Student: The target is a DUF2190 family protein: MATITSTTLQGAGGRVVTRTTLTTSDTFTYNQNKGAILILDNVTAGALTVVIDGAGGSTVPVTGIGNVDVTAGYSTGSIAAGACVAIPLDSVFQYLQGVIAVTGGTGIKATLVEY

The starting nanobody, numbered sequentially along its chain, is: QVQLQESGGGLVQAGGSLTLSCAVSGLTSSTYAVGWFRQAPGKEREFVAAILWSGGNTYYTDSVKGRFTISRDNAKNTVFLQMNSLKPEDTAVYYCAARRFYNLQDIGLDDSYNYWGQGTQVTVSS

In silico complex, binder last:
């Protein structure tokens, strides 16, 4: 279990980012007042599906729908071997309450950026 | 250009089942969401269900939870709406719709969808 640490992009210049090799279950913290992108680079030999799930409540009201069950977490779908996906976290922030667990991605290189 | 074509509508008795299909073409990324909306005569168009193209997460309006299932066939670029335990209140024109950059905060709002099918009629007789 590792913590996926963020790299702050606000301000001038480039930054060296931290690439975290995922294990069975890894965590990060989401600050709803910032933009954040999670980048998942599948450097493994096979397709993997990653689930991102916060520890917070089981339902969240969403306009136009009603109560959305977030218990199962947000799934990336299949990330093919060699593919790299970027997830704008504010588009799925309803899943991101409390400590966020990242599962299913053993061997994937994760980069978290905040801006 | 994204294009959507619904099929599978028809007449069904109350308590029956029907599967709607939406053939989707022109998707250029996994950032799309695809949804079903319905409009009964004299009523505003309302959200039924949506599926995220990337992860397959699904969302349903409360009145159809437990009865309707949205799914997709990745190989055929087709989205399905399985409708079980149909009621006369489910009678409507059903529209398939897509949006390019989903945001869960507004995924149930019809004005957030950029691409629309032509609709398929579902009639549930009592």
């Amino acid at each position: 279990m590792a913590t996926i640490t963020s790299t702050t992009l606000q301000g001038a210049g480039g930054r060296v980012v931290t690439r975290t090799t995922l294990t069975t279950s890894d965590t990060f913290t989401y600050n709803q007042n910032k933009g954040a992108i999670l980048i998942l680079d599948n450097v493994t030999a096979g397709a993997l599906t990653v689930v991102i799930d916060g520890a917070g409540g089981s339902t969240v009201p969403v306009t136009g729908i009603g109560n959305v069950d977030v218990t199962a977490g947000y799934s990336t779908g299949s990330i093919a071997a060699g593919a790299c996906v970027a997830i704008p976290l504010d588009s799925v922030f309803q899943y991101l309450q409390g400590v966020i667990a990242v599962t299913g991605g053993t061997g994937i290189k994760a980069t978290l950026v905040e801006y | 250009q994204v294009q959507l074509q619904e099929s599978g509508g028809g007449l069904v008795q109350a308590g029956g089942s029907l599967t709607l299909s939406c053939a989707v073409s022109g998707l250029t990324s996994s950032t799309y969401a695809v949804g079903w909306f319905r409009q009964a005569p004299g009523k505003e168009r309302e959200f039924v269900a949506a599926i995220l193209w990337s992860g397959g997460n699904t969302y349903y309006t409360d009145s159809v939870k437990g009865r309707f299932t949205i799914s997709r066939d990745n190989a055929k670029n087709t989205v399905f709406l399985q409708m079980n335990s149909l009621k006369p209140e489910d009678t409507a024109v059903y529209y398939c719709a897509a949006r390019r950059f989903y945001n869960l905060q507004d995924i149930g709002l019809d004005d957030s969808y950029n691409y629309w099918g032509q609709g398929t009629q579902v009639t549930v007789s009592s």

Tutor: All structures and binding outcomes here are predictions, with no measured affinities behind them.

Student: What does Tyr59Gln do? This CDR2 tyrosine lies against the target's Val68 and Tyr95 and hydrogen-bonds to the latter.

Tutor: The variant is less likely to bind, by the model, than the starting design, which remains our reference. No reliable complex emerges. Glutamine can form hydrogen bonds, but probably cannot replace the ring's broad packing surface.

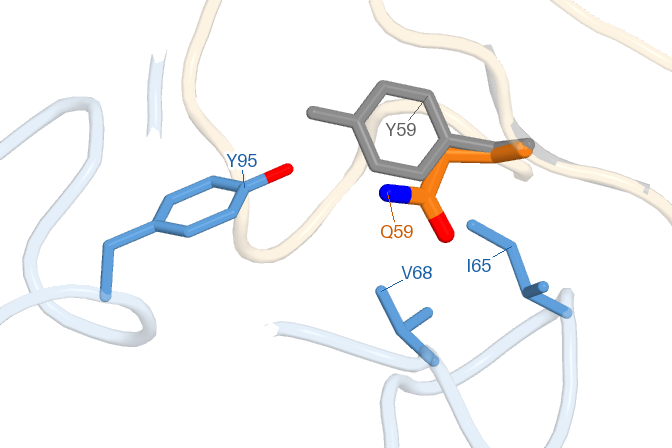
Tyr59Gln, overlaid on the reference pose near Ile65, Val68 and Tyr95, with the old side chain gray, the new one orange and target residues blue. Here and below, any dashes link polar atoms that lie close in one sampled model; the text counts only contacts that most of the models share.

Student: And Leu109Thr in CDR3, where leucine rests on the target's Thr63?

Tutor: It underperforms in silico, and its placement is uncertain. Shorter, more polar threonine may cover that target loop less well. Leucine stays.

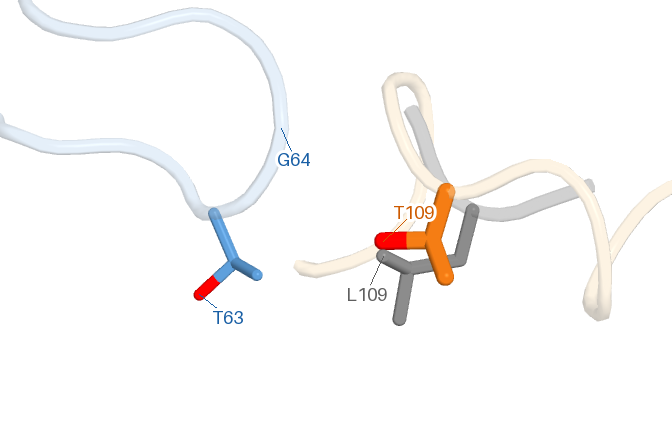
Leu109Thr beside the target's Thr63 and Gly64.

Student: Leu52 in CDR2 sits against the target's Tyr74. What happens with Leu52Glu?

Tutor: Predicted affinity increases, and this becomes the reference. Glutamate keeps the packing and adds a hydrogen bond to Tyr74, plausibly suiting a side chain that offers both a ring and a hydroxyl. The gain comes even though the binder's Asn57 loses hydrogen bonds to the target's Tyr95 and Gly73 backbone.

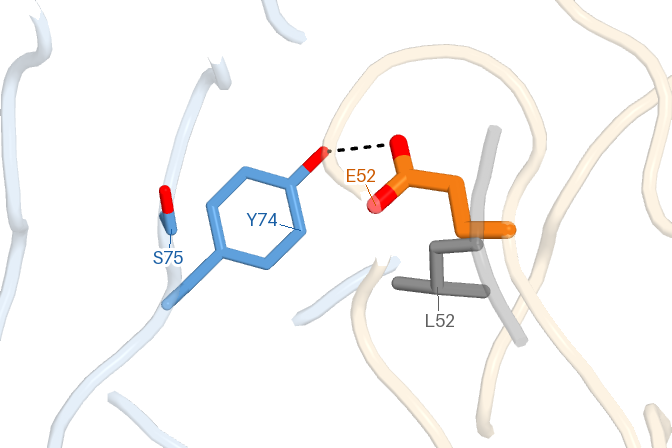
Leu52Glu with the target's Tyr74 and Ser75.

Student: What about Asn57Ser with Leu104Asn? Asn57 touches the target's Tyr74 and hydrogen-bonds to its Ser75 backbone. Leu104, in CDR3, lies against the target's Gln94 and Tyr95 and makes a backbone-to-backbone hydrogen bond with Ser91.

Tutor: The pair scores far below the reference, without a dependable binding mode. Serine may fall short of the target backbone, and asparagine may weaken nonpolar packing on the helix, but their effects cannot be separated.

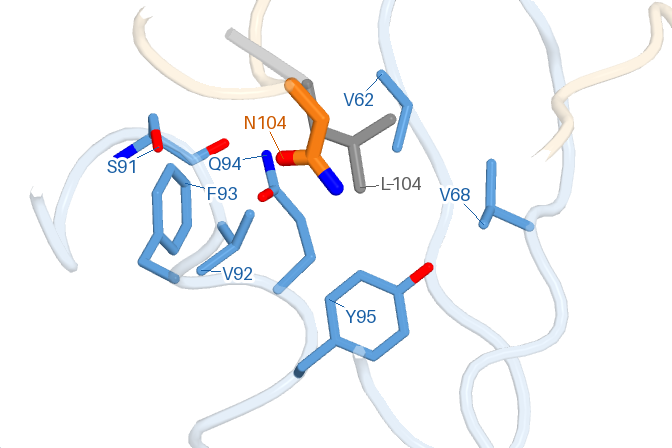
Leu104Asn, overlaid on the reference pose near the target's Ser91, Gln94 and Tyr95.

Student: Ser54 in CDR2 only grazes the target's Thr76 and Gly77. How does Ser54Phe fare?

Tutor: It is predicted to improve binding greatly, and joins Glu52 in the reference. The ring settles against the target's Tyr74, Thr76, Val85 and Ile87. It likely buries a largely nonpolar patch on these strands that serine is too small to cover.

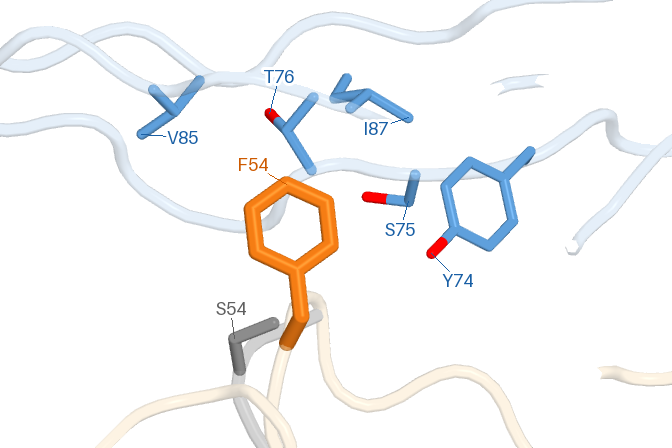
Ser54Phe among the target's Tyr74, Thr76, Val85 and Ile87.

Student: Take Asn57Met with Asn103Pro. Asn57 now contacts the target's Tyr74 and Ser75, keeping its hydrogen bond, and Asn103 in CDR3 leans on the target's Ser91.

Tutor: Predicted affinity decreases sharply, and the model cannot place the binder with confidence. Methionine gives up the polar amide, while proline restricts the backbone just before the binder's Leu104. Either could be responsible, and neither is kept.

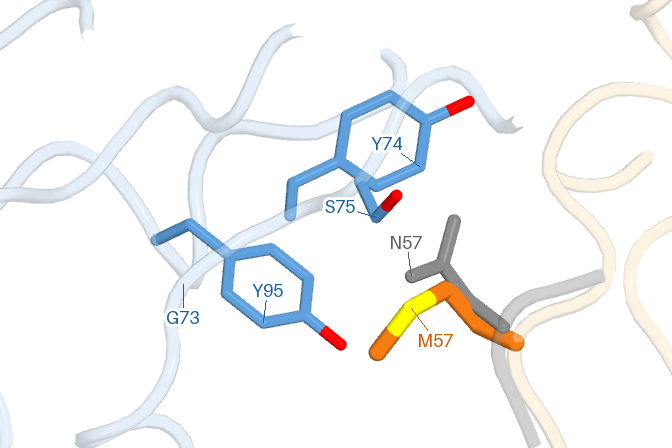
Asn57Met near the target's Gly73, Tyr74, Ser75 and Tyr95.

Student: What of Gln105Leu? This CDR3 glutamine just brushes the target's Val62, Thr63, Phe93 and Gln94.

Tutor: That variant is much less likely to bind, by the model, and has no trustworthy pose. Glutamine's faint contacts do not explain so large a drop. The reference is unchanged.

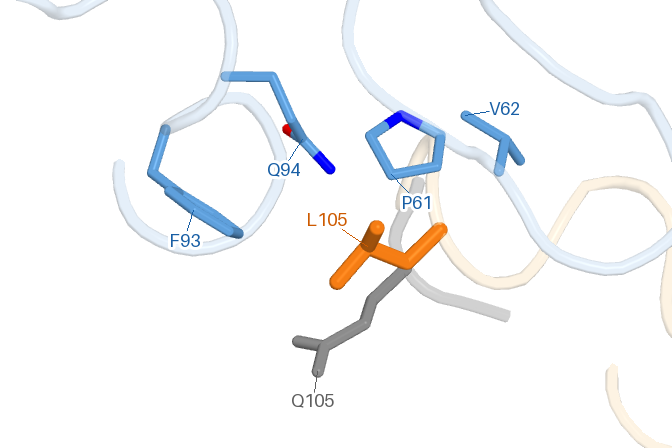
Gln105Leu near the target's Val62, Phe93 and Gln94.

Student: And Glu52Lys, replacing the glutamate that packs against and hydrogen-bonds to the target's Tyr74?

Tutor: It underperforms badly in silico, with no settled complex. Lysine is longer, positively charged and unable to accept a hydrogen bond. Since leucine is workable here, the lost bond alone seems insufficient, and lysine's charge or length may matter too. Glutamate stays.

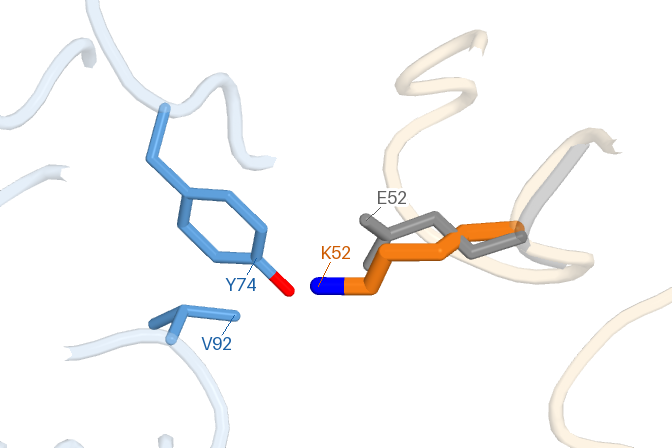
Glu52Lys, overlaid on the reference pose near the target's Tyr74 and Val92.

Student: Consider Asn57Ile with Leu104Gln. Asn57 holds the target's Tyr74 and Ser75, and Leu104 its Ser91, Gln94 and Tyr95.

Tutor: Together they are predicted to impair binding severely, leaving the docking unresolved. Isoleucine has no side-chain hydrogen bonding, and glutamine brings a polar group where leucine packs. Both are plausible costs, though this variant isolates neither.

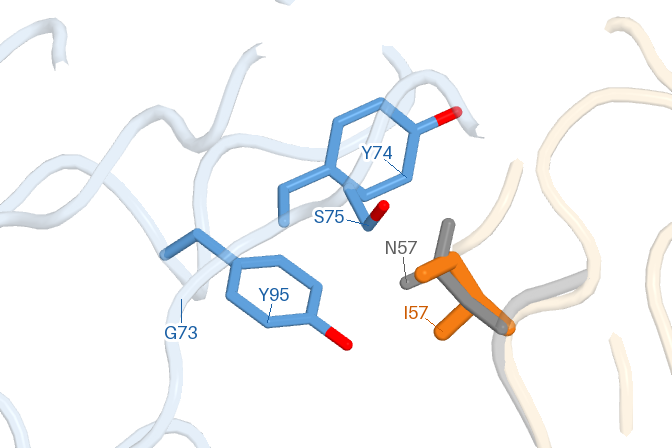
Asn57Ile, overlaid on the reference pose near the target's Tyr74, Ser75 and Tyr95.

Student: What does Asn57His do alone, at that same contact with the target's Tyr74 and Ser75?

Tutor: It scores about level with the reference, so asparagine stays. Histidine preserves the packing and the bond to the Ser75 backbone, probably because its ring nitrogen can stand in for the amide. Elsewhere, the binder's Thr61 loses a hydrogen bond to the target's Ile65 backbone.

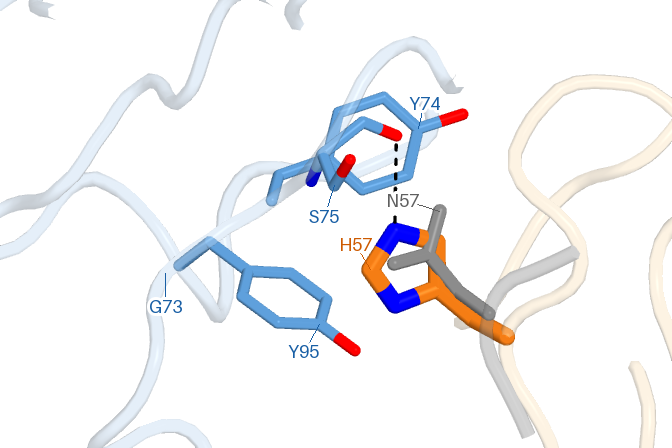
Asn57His beside the target's Tyr74 and Ser75.

Student: How about Tyr102Phe with Gln105Leu? In the reference, CDR3's Tyr102 only skims the target's Tyr74 and Ser91, and Gln105 has light contacts with Val62, Thr63, Phe93 and Gln94.

Tutor: This variant outperforms the reference in silico, and both mutations carry forward. Phe102 packs against the target's Val92, and Leu105 against its Phe93. Leu105 alone scores far lower, so its effect depends on position 102. Perhaps removing the hydroxyl lets the loop seat both nonpolar side chains on the helix. Without a Tyr102Phe-only variant, we cannot tell whether leucine adds anything.

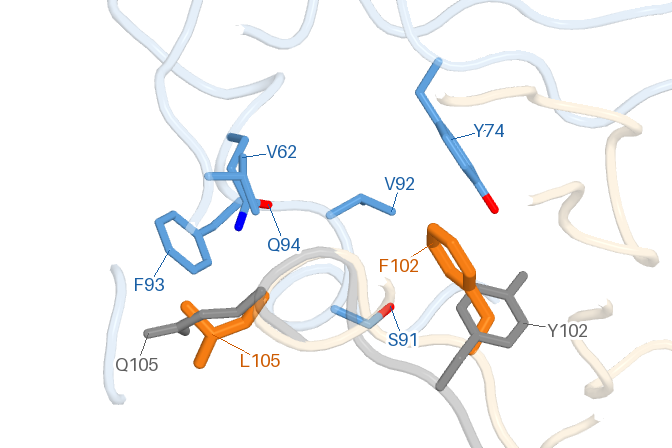
Tyr102Phe and Gln105Leu near the target's Tyr74, Ser91, Val92 and Phe93.

Student: And Leu104Ile? Leucine still lies on the target's Gln94 and Tyr95, with its backbone bonded to Ser91.

Tutor: Predicted affinity decreases steeply, and no convincing arrangement is found. Isoleucine is equally large and similarly nonpolar, but branches next to the backbone, which may disturb the packing or that hydrogen bond. Shape appears to matter here, and leucine stays.

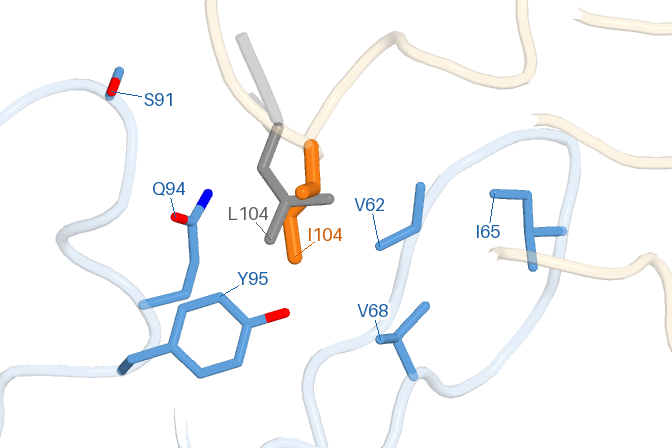
Leu104Ile near the target's Ser91, Gln94 and Tyr95.

Student: What happens with Phe54His and Gly55His in CDR2? Phe54 covers the target's Tyr74, Thr76, Val85 and Ile87, while Gly55 scarcely meets Ser75, Thr76 and Gly77.

Tutor: The variant scores far below the reference. His55 packs against the target's Thr76 and hydrogen-bonds to its backbone, but His54 makes only glancing contact with Thr76 and Ser78. The binder's Tyr59 also stops packing on the target's Tyr95. Uncovering the nonpolar patch is a likely cost, although either mutation could shift the loop.

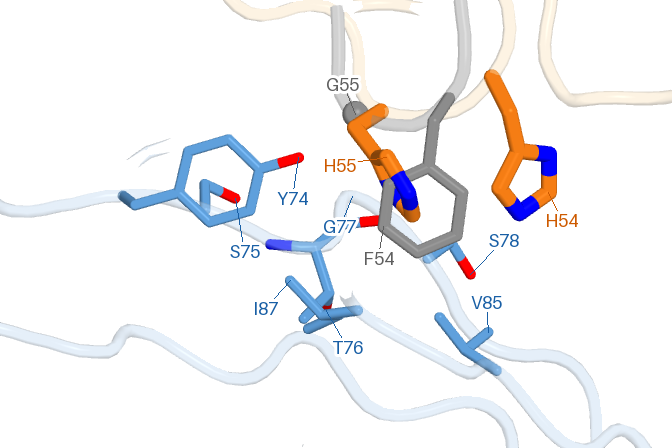
Phe54His and Gly55His near the target's Tyr74, Thr76, Ser78, Val85 and Ile87.

Student: What about Gly55Pro with Asn57Asp? Gly55 hovers by the target's Ser75 to Gly77, and Asn57 touches Tyr74 and bonds to the Ser75 backbone.

Tutor: By the model, this pair is far less likely to bind, and its pose is doubtful. Proline may force a different turn, and aspartate adds charge while losing the amide's hydrogen-bond donor. Their shares are unknown, and neither is kept.

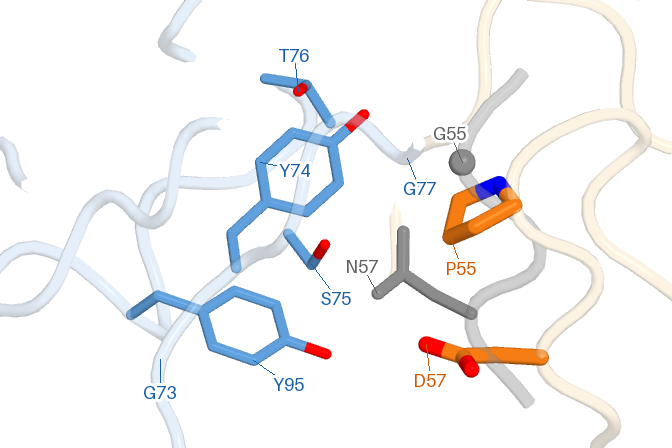
Gly55Pro and Asn57Asp beside the target's Gly73 to Gly77 and Tyr95.

Student: And Gly55Tyr with Gly108Leu? Gly55 has those same slight contacts, and Gly108 in CDR3 just reaches the target's Thr63, Gly64 and Ile65.

Tutor: They are predicted to impair binding heavily, with no credible complex. Either bulky side chain might crowd the interface or prevent a bend that glycine allows. Both glycines stay.

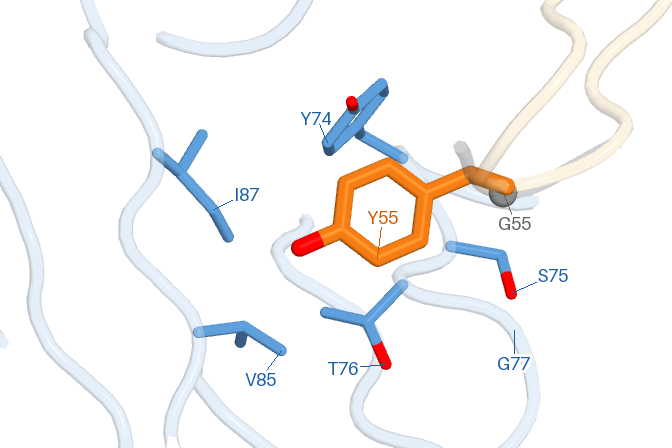
Gly55Tyr, overlaid on the reference pose near the target's Tyr74, Ser75, Thr76 and Gly77.

Student: Which design comes out best overall?

Tutor: The one carrying Leu52Glu, Ser54Phe, Tyr102Phe and Gln105Leu. It scores far above the start and has a confidently predicted interface.

Its sequence is: QVQLQESGGGLVQAGGSLTLSCAVSGLTSSTYAVGWFRQAPGKEREFVAAIEWFGGNTYYTDSVKGRFTISRDNAKNTVFLQMNSLKPEDTAVYYCAARRFFNLLDIGLDDSYNYWGQGTQVTVSS

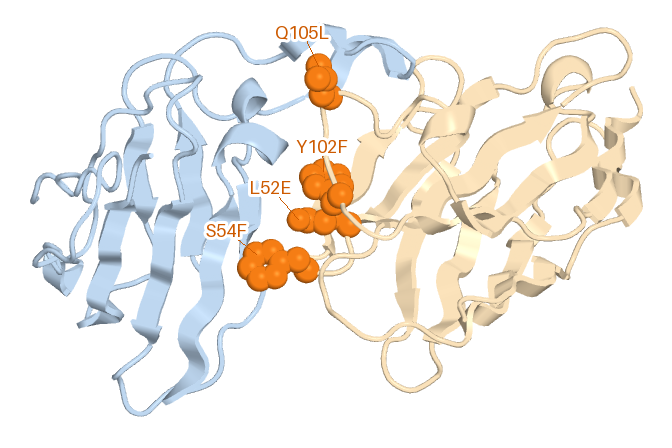
The whole final complex, with the target pale blue, the binder pale orange and side chains that differ from the start as orange spheres.

Student: So what does this target want from a binder?

Tutor: On the target's strands, the predictions favor a nonpolar ring at binder position 54 covering Tyr74, Thr76, Val85 and Ile87. They also favor glutamate at 52 bonding to Tyr74, asparagine or histidine at 57 reaching the Ser75 backbone, and tyrosine at 59 against Val68 and Tyr95.

On the target's helix, they favor the binder's Leu104 against Gln94 and Tyr95, with Phe102 and Leu105 together covering Val92 and Phe93. The binder's Leu109 on Thr63 is worth keeping. Its Phe47 and Ile107 also pack on the target's Ile65, and its Thr61, Asp62 and Lys65 bond to the target backbone, though no variant changes those positions.

The predictions disfavor lysine at binder position 52, glutamine at 59, isoleucine at 104, threonine at 109, and Leu105 alongside Tyr102. Replacing the binder's Gly55 or Gly108, or putting proline at 103, also looks risky, but that evidence comes only from paired mutations.